A sticky loop flanked by charges poses an awkward chemical problem: a binder must cover exposed phenylalanine and isoleucine side chains while accommodating the polar backbone and the lysine and arginine nearby. That is the site here, on a T9SS type A sorting domain-containing protein from Chitinophagaceae. All structures and binding outcomes below are computed by a model, not measured.

Target: MKYFYKILLLFFVFCCINANSYASNDGVFPDKIIRLVQCYPNPAVASINFEIPIQTEKSYILSIYNFIGKKVDEMRLNNGRTTVQLDNYFRGLYVYQVRDKQGELIESGKFQVIR

Starting antibody Fv: VH: QVQLQESGPGLVKPSETLSLTCTVSGGSISSGAYLWGWIRQPPGKGLEWIGSINRFEITYYNPSLKSRVTISVDTSKNQFSLKMNSMTAADTAVYYCARADNVDSGDSTKHIPLYLAYWGQGTLVTVSS VL: QSALTQPPSVSGAPGQRVAISCTGSSAIDIDRYGVHWYQQLPRTAPKLLIYGNTKRPSGVPDRFSGSQSGTSASLVITGLQPEDEADYFCQSFDIDNMRIVFGTGTKVTVL

Folding the sequences together gives this model.
Amino acid sequence: MKYFYKILLLFFVFCCINANSYASNDGVFPDKIIRLVQCYPNPAVASINFEIPIQTEKSYILSIYNFIGKKVDEMRLNNGRTTVQLDNYFRGLYVYQVRDKQGELIESGKFQVIR
Amino acid sequence: QVQLQESGPGLVKPSETLSLTCTVSGGSISSGAYLWGWIRQPPGKGLEWIGSINRFEITYYNPSLKSRVTISVDTSKNQFSLKMNSMTAADTAVYYCARADNVDSGDSTKHIPLYLAYWGQGTLVTVSS
Amino acid sequence: QSALTQPPSVSGAPGQRVAISCTGSSAIDIDRYGVHWYQQLPRTAPKLLIYGNTKRPSGVPDRFSGSQSGTSASLVITGLQPEDEADYFCQSFDIDNMRIVFGTGTKVTVL
Repeated sequence: MKYFYKILLLFFVFCCINANSYASNDGVFPDKIIRLVQCYPNPAVASINFEIPIQTEKSYILSIYNFIGKKVDEMRLNNGRTTVQLDNYFRGLYVYQVRDKQGELIESGKFQVIR
Repeated sequence: QVQLQESGPGLVKPSETLSLTCTVSGGSISSGAYLWGWIRQPPGKGLEWIGSINRFEITYYNPSLKSRVTISVDTSKNQFSLKMNSMTAADTAVYYCARADNVDSGDSTKHIPLYLAYWGQGTLVTVSS
Repeated sequence: QSALTQPPSVSGAPGQRVAISCTGSSAIDIDRYGVHWYQQLPRTAPKLLIYGNTKRPSGVPDRFSGSQSGTSASLVITGLQPEDEADYFCQSFDIDNMRIVFGTGTKVTVL
């Protein structure tokens, strides 16, 4: 019980760091924005990873959209690395969206496919 | 049925900025997977693609025009717009808005054979000193 | 190459057959991305005539047909009519530069 509380406090501190990153983008010490999902490599050639580096029991839905805005892939993301093979992707810019089970948009980003 | 209509000034002075708006009716910019584009045609000449925008506001521009072109969307008005800076006499043309559609109805992840299914009527823009 | 190549003009008498070529390049791979065709009547907007190499939209007469093989595509008009006098453009897609590419245009004259 008491260790579970300490884990929740650490998770809350990560959320506060994200808020501080937005607040301090103009400030004396520029901070990096903490993202739920890390997307790499970008640009990508053969495959791309979507990684949730923080410990979480939550799962998310990843949707990938091509340059005309058409959904071309959808999959579950859990804690850790999920790898997407790009064999059938055109080169170009892609948008991804990460949603929770309720369908709320949590995060979005872009990646480029090159060959 | 989807319809597109260009609006904006027909006359622009040299060095000024062209601003055109395309109003979309019978369909929603935000709901479908399309490119919303601008094409121009100088009098008596061929068609030149200027650029396009998708529902995520990602833009694609003709490299020859990219430095002076901005395309944007206003989903609340169901409109998309063209701004072109530093206009010259060479920019005198009929300007069209259009929607680019996919040949396949959504199953293909590999090919995107875009065609311009819907065109506006066009608006003549003259650049005069 | 910044455009697909078309002959500048073709002509025919009423009832005859005319063909318009559209030639791609290594930069504009029409074999992979296909070709679409537009008719532009005088002082009007272009109208989609053929898409996906061969497909006709509703309302386009079957005397218009398209084909594509290798680096070349063709639009054929059979039973040529006076109202077919127009400019015709082919169009494809340049994946390397993420751009829509038009052909140079062909004027069809009905004699």

HC and LC mark the binder's heavy and light chains, each numbered sequentially; residues without either label belong to the target. Initially, HC residues surround the F67–I68–G69 loop, while LC residues meet F67 and the F90–G92 stretch. Each mutant is built on, and compared with, the working design, the best so far.

Problem. What does HC N54K/R55Y/K110T/I112M do to the starting design?

Solution. It is predicted to diminish binding sharply and is dropped. In CDR-H2, HC N54 and HC R55 hydrogen-bond to the backbones of F67 and G69, whereas the two CDR-H3 residues make little or no contact. Disturbing those bonds is a plausible cause, but the mutant cannot be placed reliably.

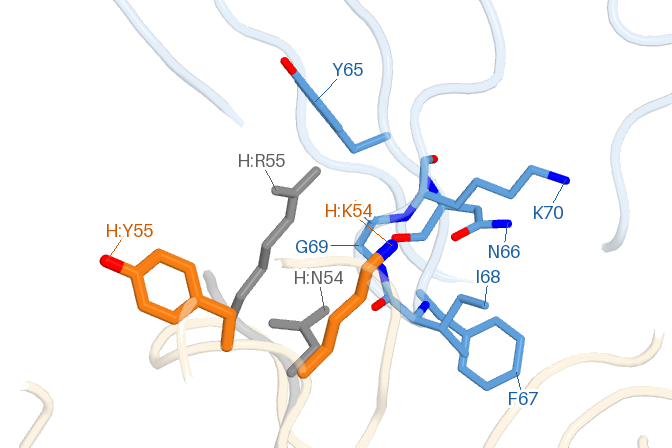
HC N54K/R55Y laid onto the earlier pose beside F67, I68 and G69, with old side chains gray, new ones orange and target residues blue. Only one of the repeated predictions is pictured each time, with dashes for its possible hydrogen bonds; a bond that most other predictions lack is treated as absent in the text.

Problem. How does HC T109P with LC Y33D fare?

Solution. The calculation favors the pair, which enters the working design. In CDR-H3, the threonine rests on V72, which proline only grazes. In CDR-L1, aspartate gives up the tyrosine's contact with F90. Elsewhere, LC D96 gains packing against R91 and HC F56 loses V95. Proline may stiffen its loop, but the contacts do not readily explain the gain.

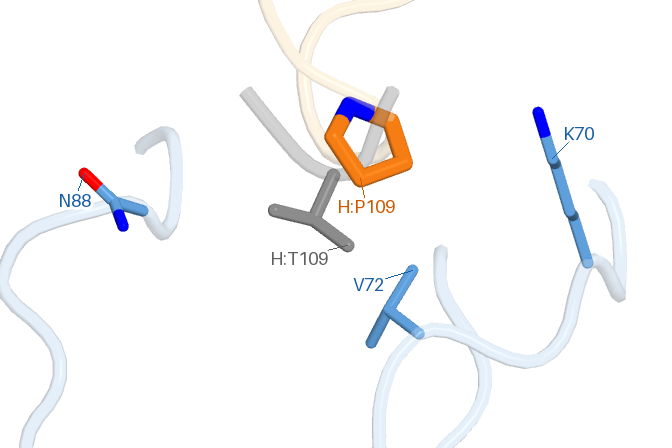
HC T109P with K70, V72 and N88.

Problem. What follows from HC F56W/S108H?

Solution. These edits are predicted to be very damaging and are discarded. Tryptophan keeps the CDR-H2 phenylalanine's contacts with Y65 and G69 and adds V95, but HC I58 loses the target's K110. HC position 108 has no lasting contact either way. The larger ring may displace its neighbors, though neither edit is isolated.

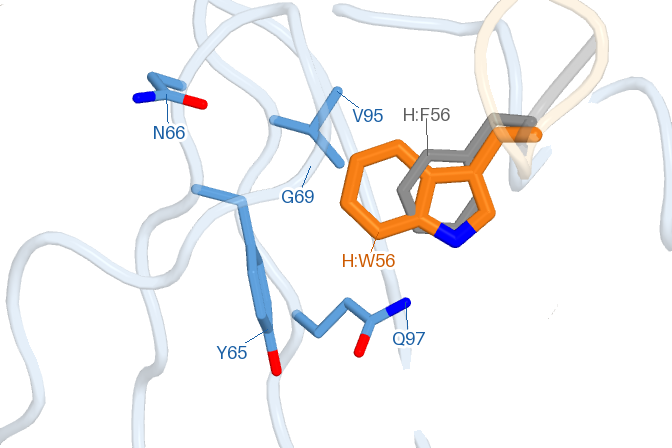
HC F56W with Y65, G69 and V95, the old binder laid onto the new pose.

Problem. What is the effect of HC Y34R/R55L?

Solution. The mutant is disfavored by the calculation and set aside. HC position 34, in CDR-H1, keeps its hydrogen bond to I68, which joins two backbones and needs no particular side chain. At HC position 55, leucine lies against G69 without the arginine's hydrogen bond, a likely source of the penalty.

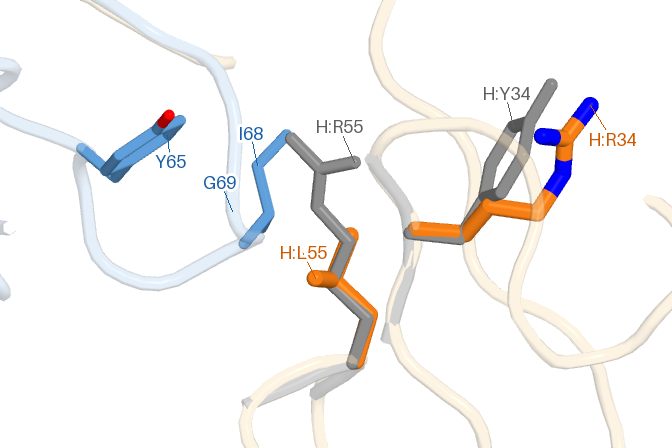
HC R55L/Y34R with Y65, I68 and G69.

Problem. How does HC F56D/Y60A/N102G with LC I95T compare?

Solution. It is predicted to diminish binding greatly and is not kept. The original residues cover much of the site: HC F56 on Y65 and G69, HC Y60 on F67, HC N102 on I68 and LC I95 on F90. No dependable pose emerges. Every replacement is smaller, so lost packing probably contributes.

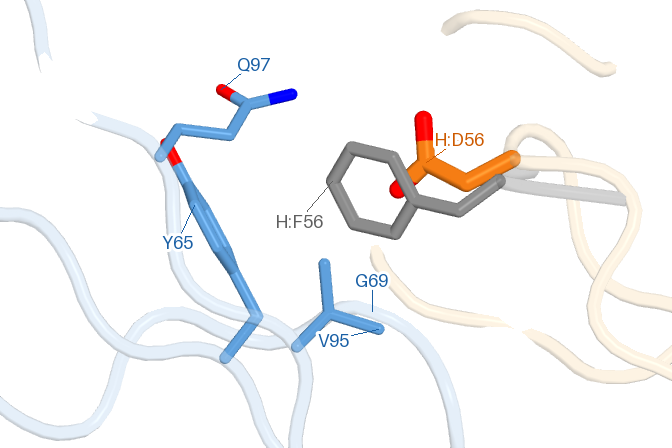
HC F56D laid onto the earlier pose near Y65, G69 and V95.

Problem. What happens with HC Y34L/I58V/Y60H/S108T?

Solution. The set is predicted to be damaging, and the working design stands. The backbone bond from HC position 34 again survives, and HC position 108 stays out of contact. In CDR-H2, isoleucine packs against the target's K110, while the shorter valine only skims it, L93 and V95. Histidine still meets F67 but lacks the tyrosine's bond to its backbone. Either shortening could be responsible.

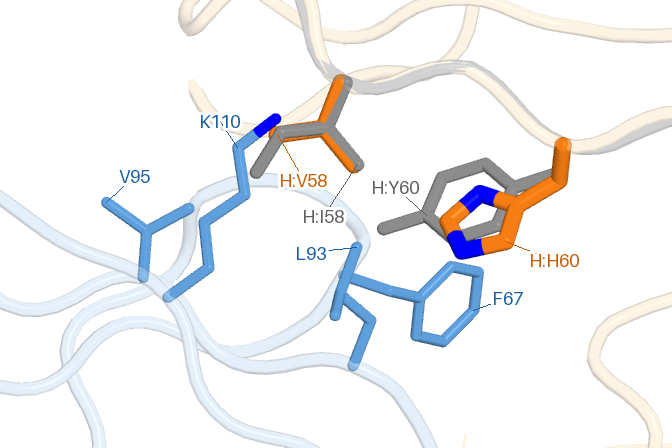
HC I58V/Y60H with F67, L93, V95 and the target's K110, the old binder laid onto the new pose.

Problem. What comes of HC N54W/K110T?

Solution. The calculation strongly disfavors it, so neither edit stays. HC N54 bonds to the F67 backbone and lies against I68, and HC K110 now reaches V72, N88 and Y89. The mutant's pose is uncertain, but tryptophan is plausibly too bulky for the asparagine's place.

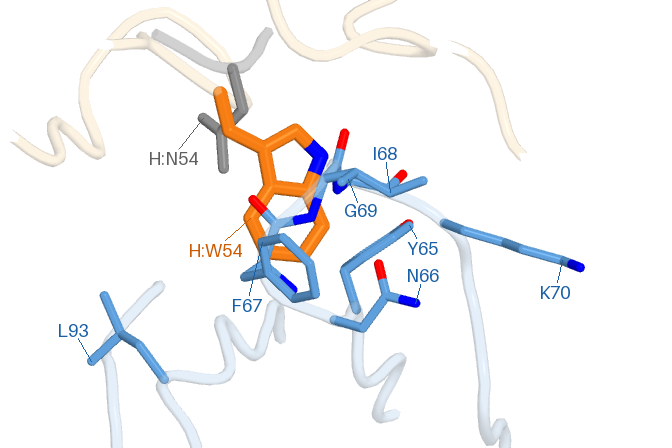
HC N54W laid onto the earlier pose beside F67, I68 and G69.

Problem. How does HC N102Y with LC M98K perform?

Solution. It is predicted to boost binding and becomes the working design. In CDR-H3, tyrosine keeps the asparagine's contact with I68 and extends to K70, whose aliphatic stem suits an aromatic ring. In CDR-L3, lysine retains the methionine's packing on F67 and trades G92 for a hydrogen bond to the R91 backbone, a sensible use of a greasy chain with a polar tip. HC F56 also regains V95. Either edit, or both, may supply the gain.

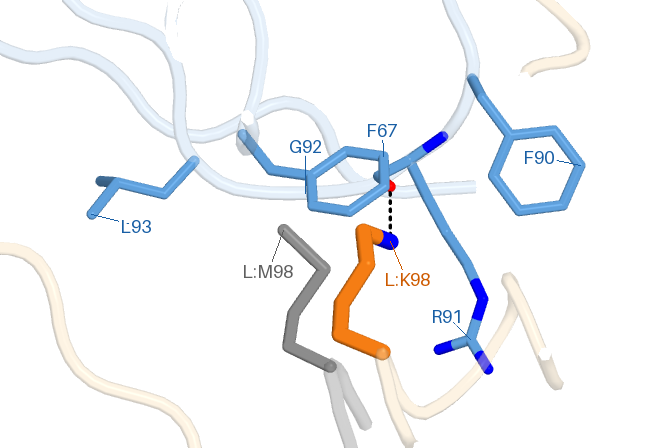
LC M98K with F67, R91 and G92.

Problem. What results from HC Y102P/S105D with LC I95L/R99L?

Solution. A steep loss of binding is predicted, and the mutant is rejected. HC Y102 covers I68 and K70, LC I95 touches F67 and F90, and the other two positions lack stable contacts. Without a trustworthy pose, one can only suspect proline, which removes the ring and constrains the CDR-H3 backbone.

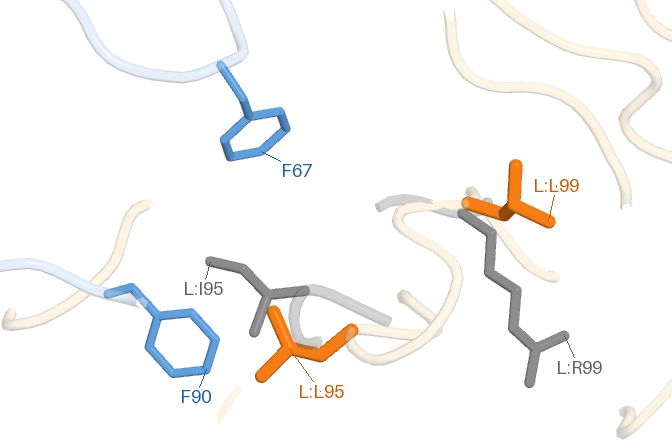
LC I95L/R99L laid onto the earlier pose near F67 and F90.

Problem. What does HC N54L/K110D do?

Solution. It is predicted to be severely damaging and goes no further. Leucine is close to asparagine in size but has no side-chain donor for the F67 backbone. Aspartate replaces a long lysine resting on N88 and Y89 with a short acid. Either could matter, and the model finds no convincing pose.

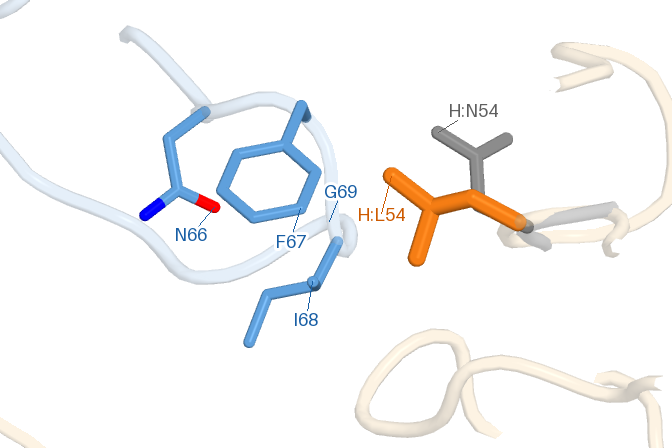
HC N54L laid onto the earlier pose beside F67, I68 and G69.

Problem. How does HC R55L/F56I/K110V with LC I95W turn out?

Solution. Heavily disfavored by the calculation, it is abandoned. The edits affect the bond to G69, the ring on Y65, G69 and V95, the contact with N88 and Y89, and the side chain touching F67 and F90. With no reliable pose, blame cannot be divided, though HC R55L has appeared in a disfavored mutant before.

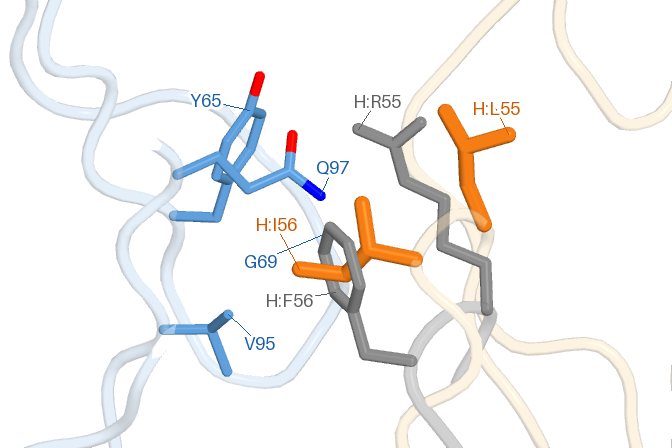
HC F56I/R55L with Y65, G69 and V95.

Problem. What about LC I95L/R99E?

Solution. This CDR-L3 pair is predicted to be advantageous and is carried forward. Leucine touches F67 and F90 just as isoleucine does, and LC position 99 makes no lasting contact with either charge. A subtler fit or better long-range attraction to this basic site is possible, but the contacts leave the gain unexplained. The earlier loss involving LC I95L probably came from its companion edits.

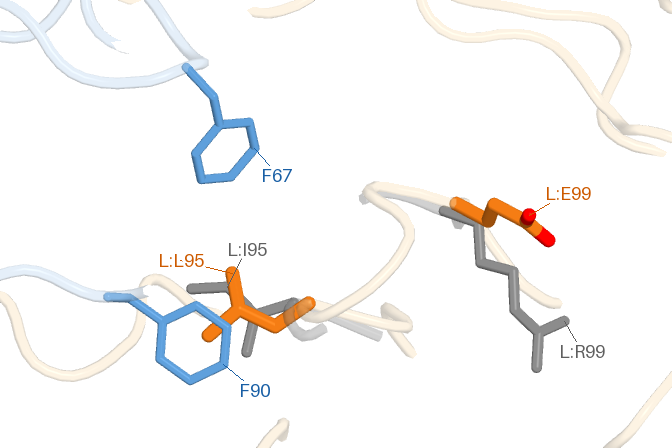
LC I95L/R99E with F67 and F90.

Problem. How does HC K110L with LC I28L compare?

Solution. It is predicted to be tolerated, with no clear gain, and is not adopted. The lysine now only brushes N88 and F90, whereas leucine settles against N88, Y89 and F90, and LC R32 also meets F90. LC position 28, in CDR-L1, stays out of contact. Extra packing need not improve a prediction.

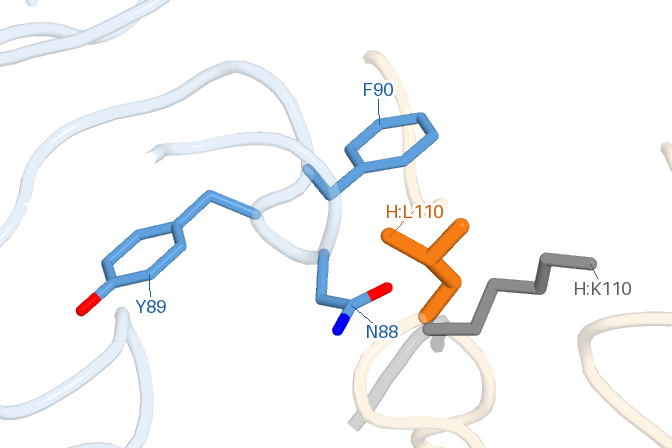
HC K110L with N88, Y89 and F90, the old binder laid onto the new pose.

Problem. What happens when HC K110L is paired with LC D31A?

Solution. Predicted binding is essentially unchanged, as is the working design. Leucine replaces the lysine's glancing contacts with packing on N88 and Y89, and LC position 31 has no stable partner before or after. The leucine thus looks roughly neutral alongside two different edits.

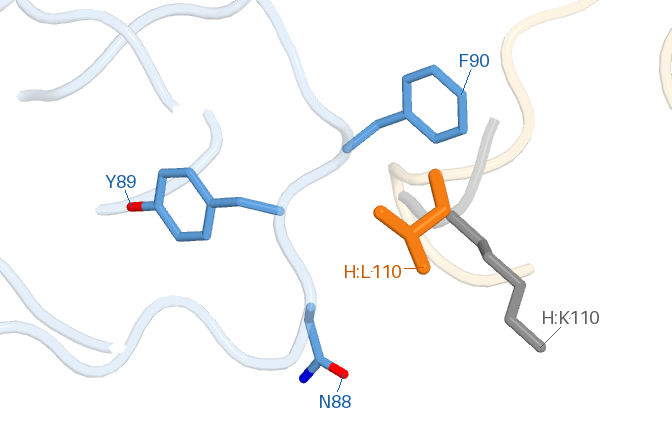
HC K110L with N88, Y89 and F90.

Problem. What is the outcome of HC F56R with LC K98Y?

Solution. The pair is predicted to diminish binding drastically and is dropped. Arginine brings charge to the phenylalanine's place on Y65, G69 and V95. Tyrosine replaces the flexible lysine that lies on F67 and bonds to the R91 backbone. Both are plausible mismatches, but the pose is too uncertain to tell.

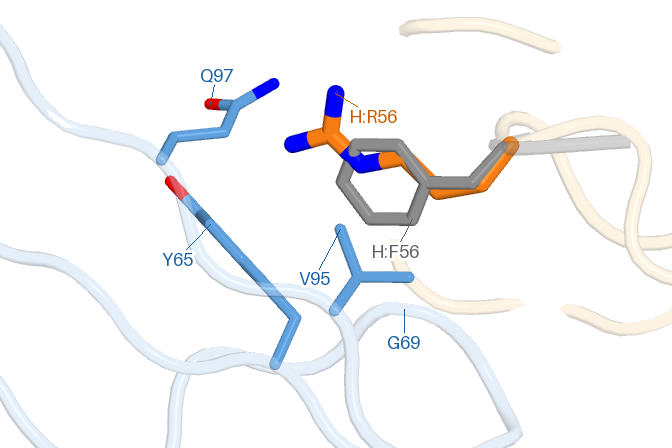
HC F56R laid onto the earlier pose near Y65, G69 and V95.

Problem. How does HC N54D/I112L fare?

Solution. The calculation disfavors it by a wide margin, and it is discarded. HC I112 now touches I68, and leucine is a mild substitute. Aspartate keeps the shape of HC N54 but cannot donate a hydrogen bond to the F67 backbone. That makes it the likelier cause, although no credible pose confirms this.

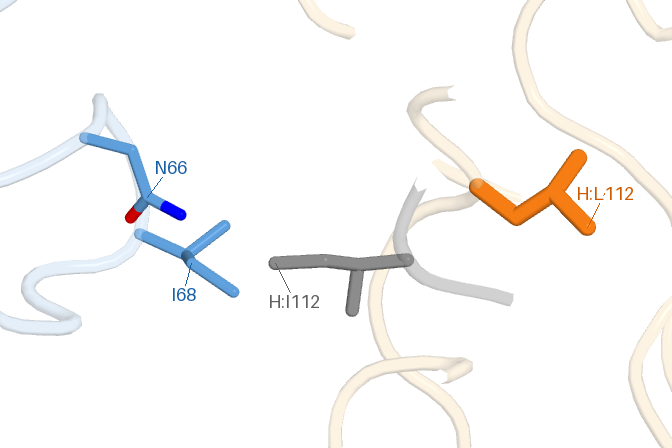
HC I112L with N66 and I68.

Problem. What does HC K110L/P113E with LC I28L/I100T do?

Solution. It is predicted to boost binding, and all four edits are kept. HC L110 again covers N88, Y89 and F90 where lysine made only slight contact; the other positions have no lasting contacts. Since HC K110L with LC I28L was neutral, the gain appears to require HC P113E, LC I100T or both, perhaps through CDR3 loop shape or charge.

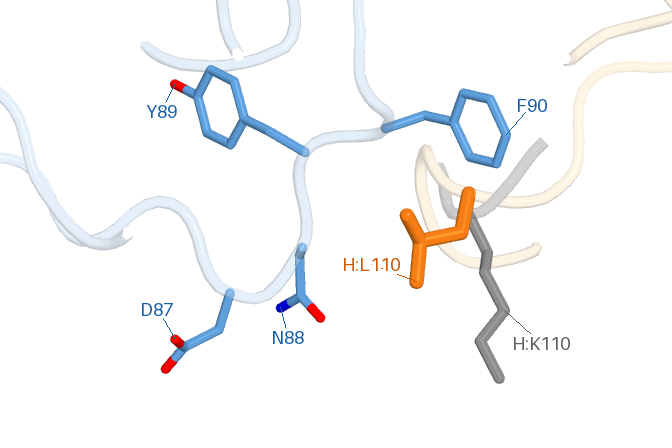
HC K110L with N88, Y89 and F90.

This last mutant is the best overall, with a confidently modelled interface and far better predicted binding than the start. It carries HC N102Y/T109P/K110L/P113E and LC I28L/Y33D/I95L/M98K/R99E/I100T.

Final design: VH: QVQLQESGPGLVKPSETLSLTCTVSGGSISSGAYLWGWIRQPPGKGLEWIGSINRFEITYYNPSLKSRVTISVDTSKNQFSLKMNSMTAADTAVYYCARADYVDSGDSPLHIELYLAYWGQGTLVTVSS VL: QSALTQPPSVSGAPGQRVAISCTGSSALDIDRDGVHWYQQLPRTAPKLLIYGNTKRPSGVPDRFSGSQSGTSASLVITGLQPEDEADYFCQSFDLDNKETVFGTGTKVTVL

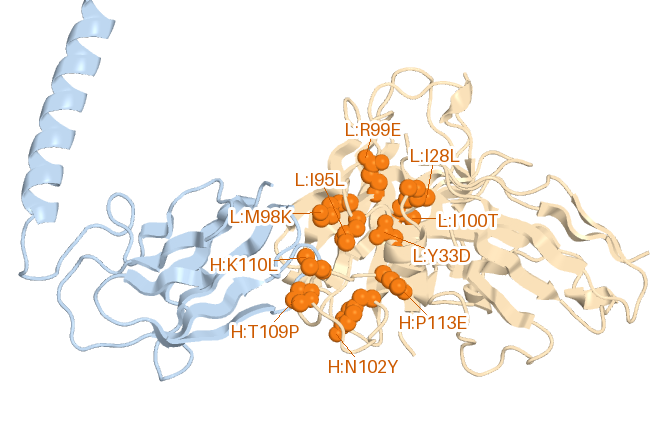
The whole final complex, target pale blue and binder pale orange, with side chains that differ from the start as orange spheres.

For this target, the predictions favor a hydrophobic cradle around F67 and I68, with hydrogen bonds to the loop's backbone. HC L35, Y60, I112 and L114, together with LC F93 and L95, supply aromatic and aliphatic cover. HC Y34 bonds through its backbone, HC N54 and R55 hold the backbones of F67 and G69, and HC F56 lies across Y65, G69 and V95, with HC I58 alongside on L93.

At the edges, the favored design has an aromatic ring at HC 102 against I68 and K70, a lysine at LC 98 reaching the R91 backbone, and LC D96 forming a salt bridge with R91. Leucine at HC 110 is accepted against N88 to F90 without a demonstrated benefit of its own.

The predictions argue against replacing HC N54, R55 or F56, since every mutant that does so is disfavored, and against shrinking HC I58 and Y60. Because edits always come in groups, these warnings are inferences. Positions without direct contacts also deserve attention, as some predicted gains appear to depend on them.